# A minibinder against a bacterial family 9 glycosyltransferase

The starting design is an 82-residue minibinder whose three helices lie against a bacterial glycosyltransferase family 9 protein. All structures and effects described here come from computation, with no experimental measurement.

Target sequence: MHRAEQWRALATAMGWDLPRFASESHGVRSGRRIVIHTGAGHPVRRWPIERYHALAARLRAEGWEPSLVDDTVSDLDTLVDVLSTADRFIGNDSGPGHLAALLDVPTFTIFGPQRPELFAPQHPDAAWIEGAPCEYKPCFDACRFAQPDCLLSLSVDSVWSRVQAWLARQPRT

Starting design: MSEEEREKRELRRQARELKDLMDEIKDEPGEEAIEIKYQFFNALYPLLRQLLAMGAKISEIDEEILRYFVGFDPGERRRRRQ

The predicted pose of the binder on its target:
Amino acid sequence: MHRAEQWRALATAMGWDLPRFASESHGVRSGRRIVIHTGAGHPVRRWPIERYHALAARLRAEGWEPSLVDDTVSDLDTLVDVLSTADRFIGNDSGPGHLAALLDVPTFTIFGPQRPELFAPQHPDAAWIEGAPCEYKPCFDACRFAQPDCLLSLSVDSVWSRVQAWLARQPRT
Amino acid sequence: MSEEEREKRELRRQARELKDLMDEIKDEPGEEAIEIKYQFFNALYPLLRQLLAMGAKISEIDEEILRYFVGFDPGERRRRRQ
Repeated sequence: MHRAEQWRALATAMGWDLPRFASESHGVRSGRRIVIHTGAGHPVRRWPIERYHALAARLRAEGWEPSLVDDTVSDLDTLVDVLSTADRFIGNDSGPGHLAALLDVPTFTIFGPQRPELFAPQHPDAAWIEGAPCEYKPCFDACRFAQPDCLLSLSVDSVWSRVQAWLARQPRT
Repeated sequence: MSEEEREKRELRRQARELKDLMDEIKDEPGEEAIEIKYQFFNALYPLLRQLLAMGAKISEIDEEILRYFVGFDPGERRRRRQ
């Protein structure tokens, strides 16, 4: 038996069923605070910082309260505190988005080299945008090109359009 | 012990067992191992969310589990980093 099949069989034998809570939001977040996390463990997953600044400016013009956070916040307790105050989360394909989803904060994820089917944060109101197609996707951070066009093809306008649609959806309680 | 407290204990036990399984495969290479890492990672979400929904504080979750969750990187290619 293949080693992967052995581990998959073990997980099944342990009887892990996904609780129904994973598919439901436990509250309405009516505030206007958006945490934008600009960091990621690998540079090929980071949407350009100047584009995040432009996105934040558009969010402010619509009455939202974005705050930009990056990897200089490395302490877990501090990150939890920051994310716990958020009403929405926007960020790269990275760990802070998964933590936000765990804390029941709706997430919007900007995907470059990874597939949302594998990496999207598990929140019932999660949304995302993917950049240009790449035949090597998912490349698992091993981009064979000089730069990650899958991510860099995502203009501020295209991201903004998708974010606006996501923010206009009202979570049901 | 109340029924709720018993359920929380069982969820914590399952999360620890899952974390131990994830540790066993953390260094395994290949796309199939990556798929299994995703399956284990995705199984942690509902367990931890259920604990929090039942009133557990985030500080009561094992720090090693949270660090793994935040730093999860299934795409590490061992051949390139030997």

Helix 1 rests on the target's Trp7, Leu10, Met14 and Trp16. Helix 2 reaches from target Phe140 and Arg8 to His98, Leu102 and Gln122, while helix 3 covers target Leu76, Leu99 and their neighbours. Each mutant is built on and compared with the reference, the best design so far. Residues belong to the binder unless assigned to the target.

## Around the target's His98 and Leu102

The first mutant has leucine in place of Glu28, alanine in place of Arg49 and proline in place of Phe69. It ranks far worse than the starting design, and no reliable complex is predicted. In the reference, Glu28 and Arg49 form salt bridges with target Arg3 and Asp104 respectively, and Phe69 lies against target His98 and Leu102. Lost charge pairs or a proline disrupting helix 3 could be responsible.

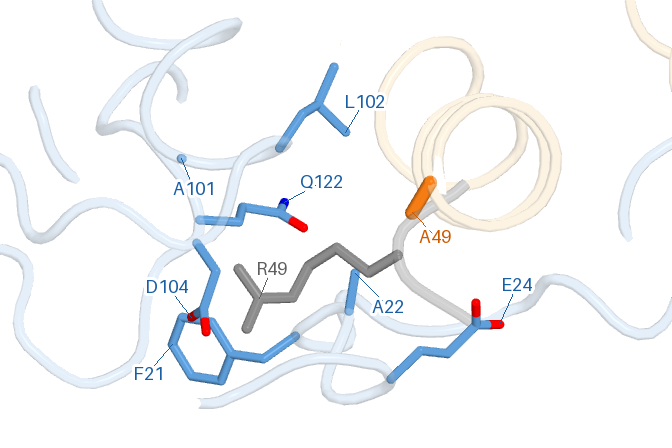
Alanine in place of Arg49 near target Ala101, Leu102 and Asp104, with the old side chain gray, the new one orange and target residues blue. These views use one predicted model apiece and draw its polar contacts as dashes; the text follows the consensus of the predictions, so the two can differ.

Tyrosine in place of Ile34, asparagine in place of Phe69 and tyrosine in place of Val70 give a far poorer predicted binder, whose placement is uncertain. Ile34 normally meets target Phe140, and Val70 fits against target Gly95 and Leu99. Tyrosine may be too bulky at 70, and asparagine too polar to replace the neighbouring ring.

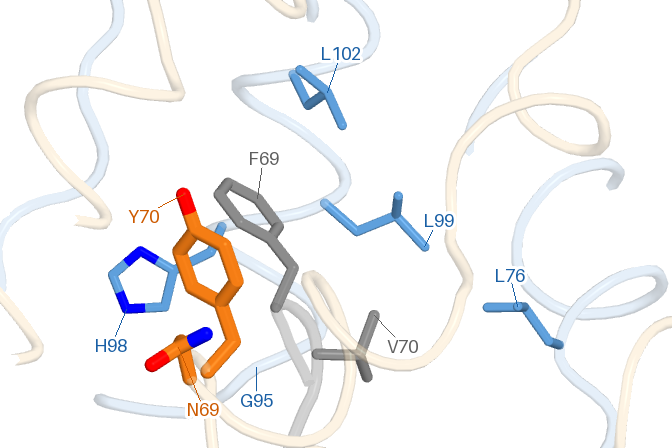
Tyrosine in place of Val70 and asparagine in place of Phe69, overlaid on the reference pose beside target Gly95, His98, Leu99 and Leu102.

With isoleucine in place of Tyr38 and phenylalanine in place of Tyr45, the design ranks better and becomes the reference. Residue 38 shifts from target Leu118 to Phe140. Residue 45 gives up its hydrogen bond to target His98 and settles against target Ala101 and Leu102, still touching Gln122 there. A ring without a hydroxyl plausibly suits this nonpolar patch, although either edit could supply the gain.

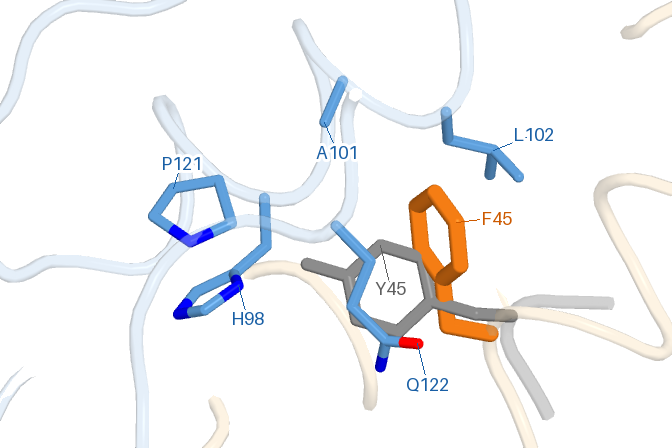
Phenylalanine in place of Tyr45, with target His98, Ala101, Leu102 and Gln122.

## Helices 1 and 2 along the target

Valine in place of Ile34, combined with glycine in place of Asn42, is predicted to be deleterious. The shorter Val34 no longer reaches target Phe140. Asn42 hydrogen-bonds to the target's Leu118 backbone and Gln122, whereas glycine only grazes the latter and may also loosen the helix.

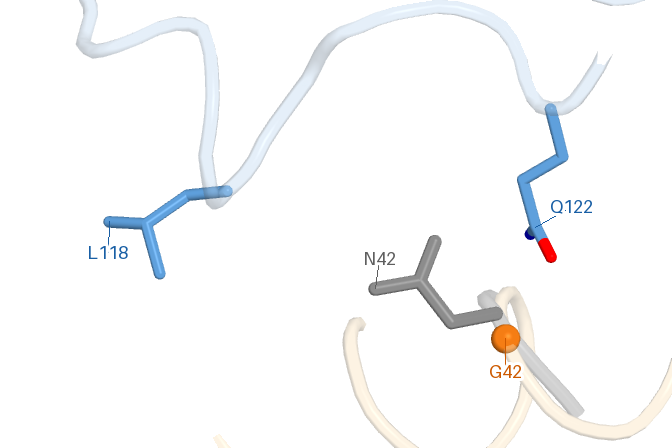
Glycine in place of Asn42, beside target Leu118 and Gln122.

A mutant with isoleucine in place of both Leu21 and Glu32 ranks worse. Residue 21 trades its packing against target Leu10 for a faint contact with target Met14. Ile32 meets target His2 but cannot reproduce the glutamate's salt bridge to target Arg8, a possible part of the cost.

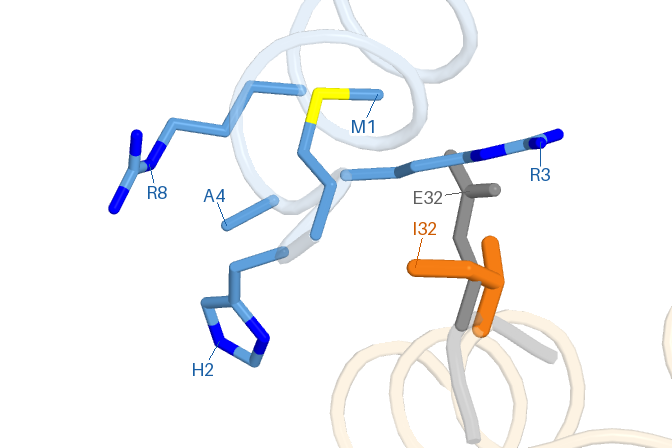
Isoleucine in place of Glu32, near target His2, Ala4 and Arg8.

Methionine in place of Glu7, valine in place of Phe45 and tyrosine in place of Gln50 make a far poorer predicted binder. Residue 7 has no lasting target contact in either form, and residue 50 stays on target Phe21 while leaving Pro19. Val45 keeps target Gln122 but loses Ala101 and Leu102, suggesting that it is too small to cover the patch.

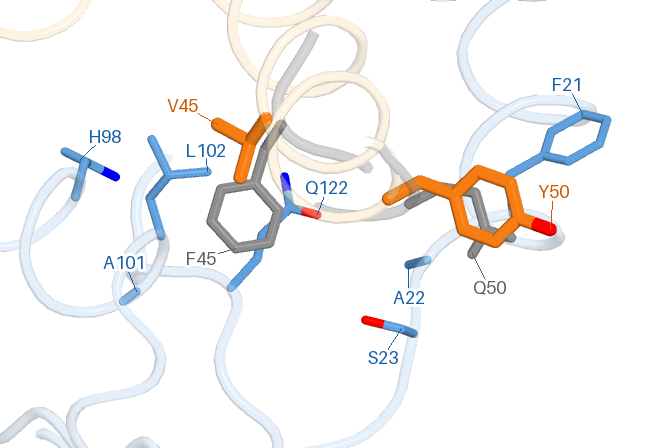
Valine in place of Phe45 and tyrosine in place of Gln50, with target Phe21, Ala101, Leu102 and Gln122.

## Around the target's Phe119

The next mutant carries tyrosine in place of Phe41, valine in place of Phe72 and asparagine in place of Pro74. It ranks worse. The original side chains all gather around target Phe119, and none of the replacements does. Tyr41 gains a hydrogen bond to target His98, which apparently does not make up for the lost nonpolar packing.

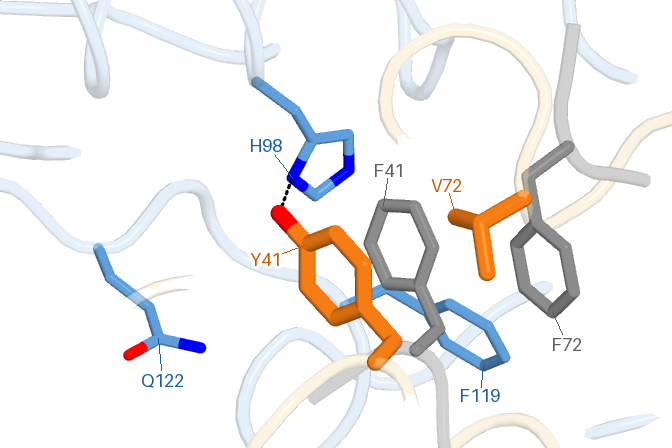
Tyrosine in place of Phe41 and valine in place of Phe72, near target His98 and Phe119.

Together, phenylalanine in place of Ile38, threonine in place of Gln39 and tryptophan in place of Phe72 are predicted to be deleterious. Residue 38 moves from target Phe140 to Leu118 and Phe119, Trp72 adds target His98, and residue 39 remains marginal. Phe41 loses target Phe119 and Val70 loses target Leu99, so the larger rings may be displacing their neighbours.

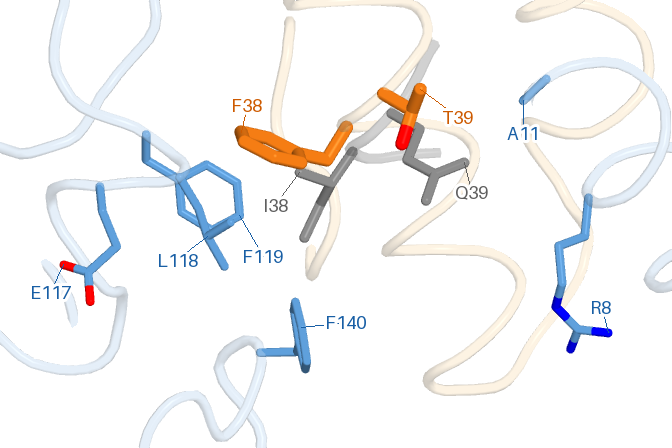
Phenylalanine in place of Ile38 and threonine in place of Gln39, with target Ala11, Leu118, Phe119 and Phe140.

## The target's N-terminal stretch

Methionine in place of Leu47 with aspartate in place of Glu63 is predicted to be neutral, and the reference stays. Residue 47 exchanges target Leu18 for a light touch on target Trp16, and residue 63 loses its slight contact with target Leu76. Gln50 also leaves target Phe21. These contacts seem to matter little here.

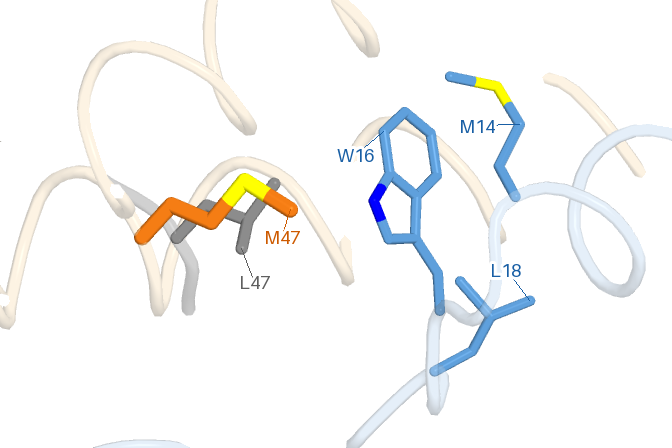
Methionine in place of Leu47, near target Met14, Trp16 and Leu18.

With serine in place of Gln14 and glycine in place of Glu28, the design ranks worse. Residue 14 only brushes target Met14 either way, but Gly28 has no side chain to lay against target Trp7. Glu32 and Ile36 also stop packing against target Arg8, perhaps because a more flexible loop holds helix 2 less firmly.

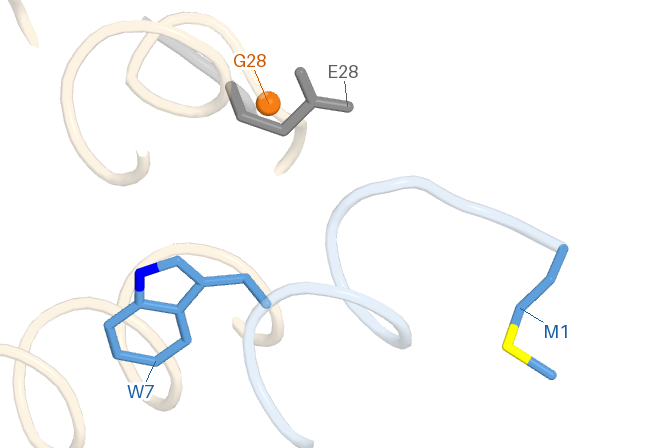
Glycine in place of Glu28, beside target Met1 and Trp7.

## The middle of helix 2 and its neighbours

Tyrosine in place of Phe40, valine in place of Asn42 and phenylalanine in place of Arg49 yield a far poorer predicted binder. Its position on the target is unresolved, so only the old contacts offer clues. Phe40 sits on target Trp7 and Ala11, Asn42 hydrogen-bonds to target Leu118 and Gln122, and Arg49 to target His26. Valine and phenylalanine side chains cannot form such bonds.

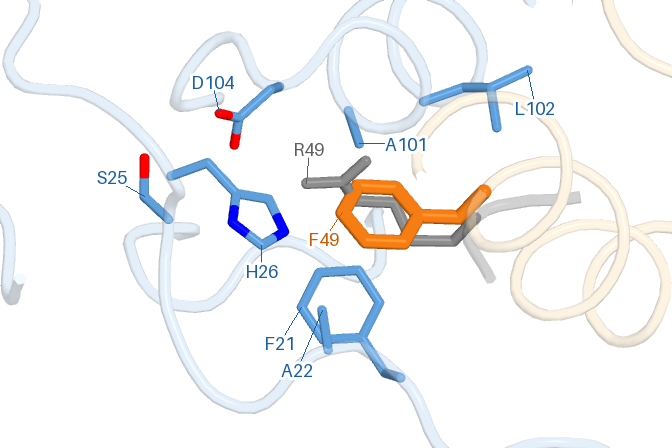
Phenylalanine in place of Arg49, with target Phe21, His26, Leu102 and Asp104.

Tryptophan in place of Gln14 and histidine in place of Phe41 are predicted to be beneficial, and both enter the reference. The broad Trp14 ring lies on target Met14 and Leu18, where glutamine hardly reached. His41 preserves the contacts with target His98 and Phe119, while Asn42 loses a hydrogen bond to target Gln122. Added packing at 14 is a plausible explanation, but the edits are not tested separately.

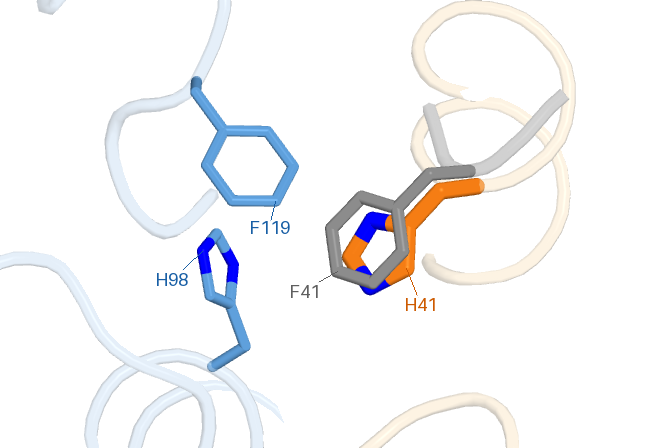
Histidine in place of Phe41, beside target His98 and Phe119.

A mutant bearing arginine in place of Phe45 and leucine in place of Glu76 ranks far worse. Residue 76 stays at the fringe of the interface. Like valine before it, Arg45 retains target Gln122 but loses Ala101 and Leu102, probably because its charge suits that surface poorly. Nearby, His41 loses target Phe119, and Asn42 its bond to the target's Leu118 backbone.

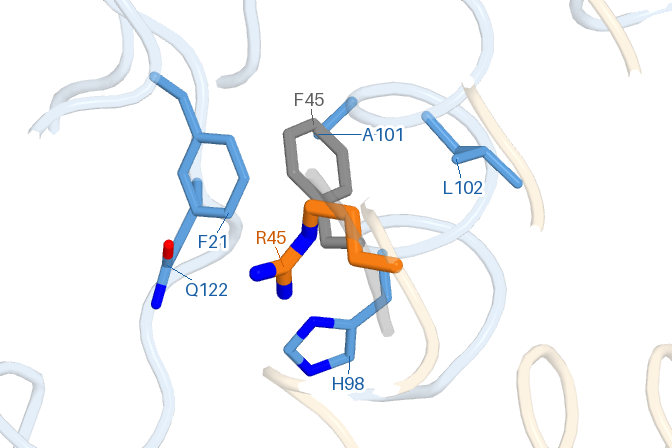
Arginine in place of Phe45, with target Ala101, Leu102 and Gln122.

## The flanks at target Leu76 and Phe140

Leucine in place of Ala33, histidine in place of Gln50 and aspartate in place of Val70 are predicted to be strongly deleterious, with no dependable binding arrangement. In the reference, Ala33 makes no stable contact, Gln50 meets target Phe21 and the Ala22 backbone, and Val70 nestles against target Leu76 and Leu99. Burying a carboxylate among those leucines is likely to be costly.

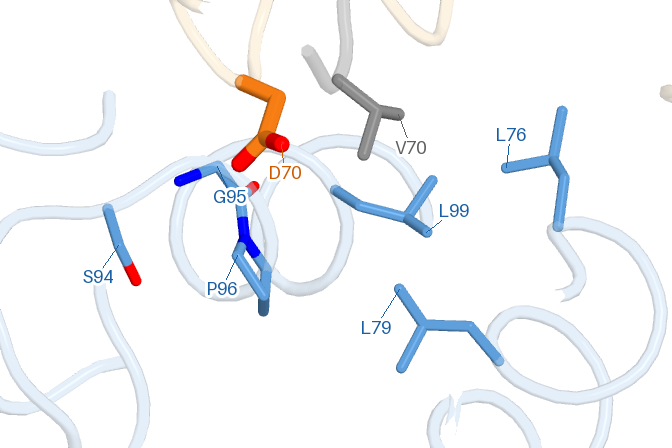
Aspartate in place of Val70, overlaid on the reference pose near target Leu76, Gly95 and Leu99.

Methionine in place of Ile34, arginine in place of Glu35 and glutamate in place of Arg67 give a better predicted binder, which becomes the reference. Met34 keeps target Phe140, and Arg35 joins it there, giving up the old salt bridge to target Arg8. Glu67 makes less contact with target Leu76 than arginine did. Long, flexible side chains around the target's Phe140 ring may outweigh these losses.

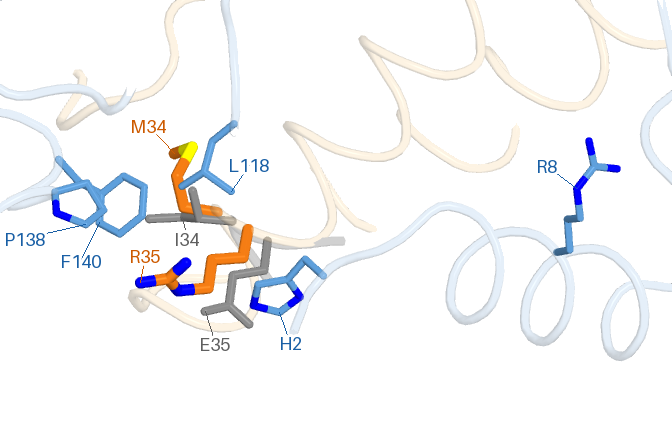
Arginine in place of Glu35 and methionine in place of Ile34, with target Arg8, Pro138 and Phe140.

With glutamate in place of Gln50 and tyrosine in place of Gly75, the design ranks far worse. Glu50 leaves target Phe21, while Tyr75 turns a glancing contact into packing against target Arg45, Gln114 and Phe140. The contacts do not explain the drop, since the neutral mutant also loses target Phe21. The new charge or the loss of glycine's backbone freedom may contribute.

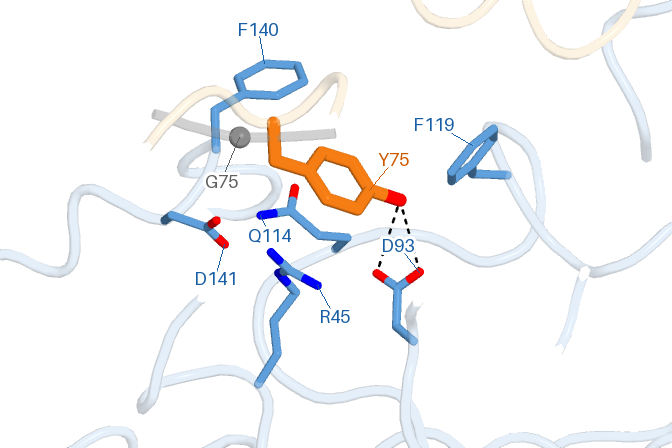
Tyrosine in place of Gly75, near target Arg45, Gln114 and Phe140.

## The whole interface

The best design ranks far better than the start and has a confidently predicted interface. It carries Trp14, Met34, Arg35, Ile38, His41, Phe45 and Glu67.

Final design: MSEEEREKRELRRWARELKDLMDEIKDEPGEEAMRIKIQFHNALFPLLRQLLAMGAKISEIDEEILEYFVGFDPGERRRRRQ

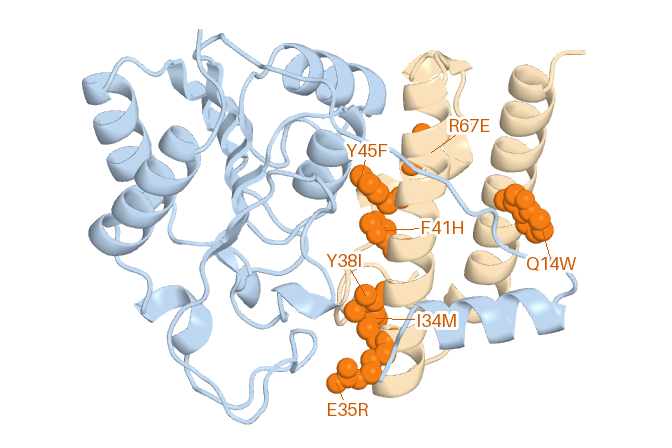
The final complex, with the target pale blue, the binder pale orange and side chains that differ from the start as orange spheres.

The predictions favor a nonpolar centre, with phenylalanine at 45 over target Ala101 and Leu102, supported by Leu48, Leu52 and Phe69, and a compact valine at 70 against target Leu76 and Leu99. Asparagine at 42 supplies hydrogen bonds to target Leu118 and Gln122. Target Phe119 is best surrounded by histidine or phenylalanine at 41 together with Phe72 and Pro74, and target Phe140 by Met34, Arg35 and Ile38. Tryptophan suits position 14, which in the final model rests on target Asp17 and Pro19.

Because every mutant combines edits, the cautions are inferences. The predictions disfavor small or charged residues at 45, bulky or charged ones at 70, and losing the ring at 69, the amide at 42 or Glu28. They also argue against enlarging 38 and 72 together, and for care with Arg49, Gln50 and Gly75.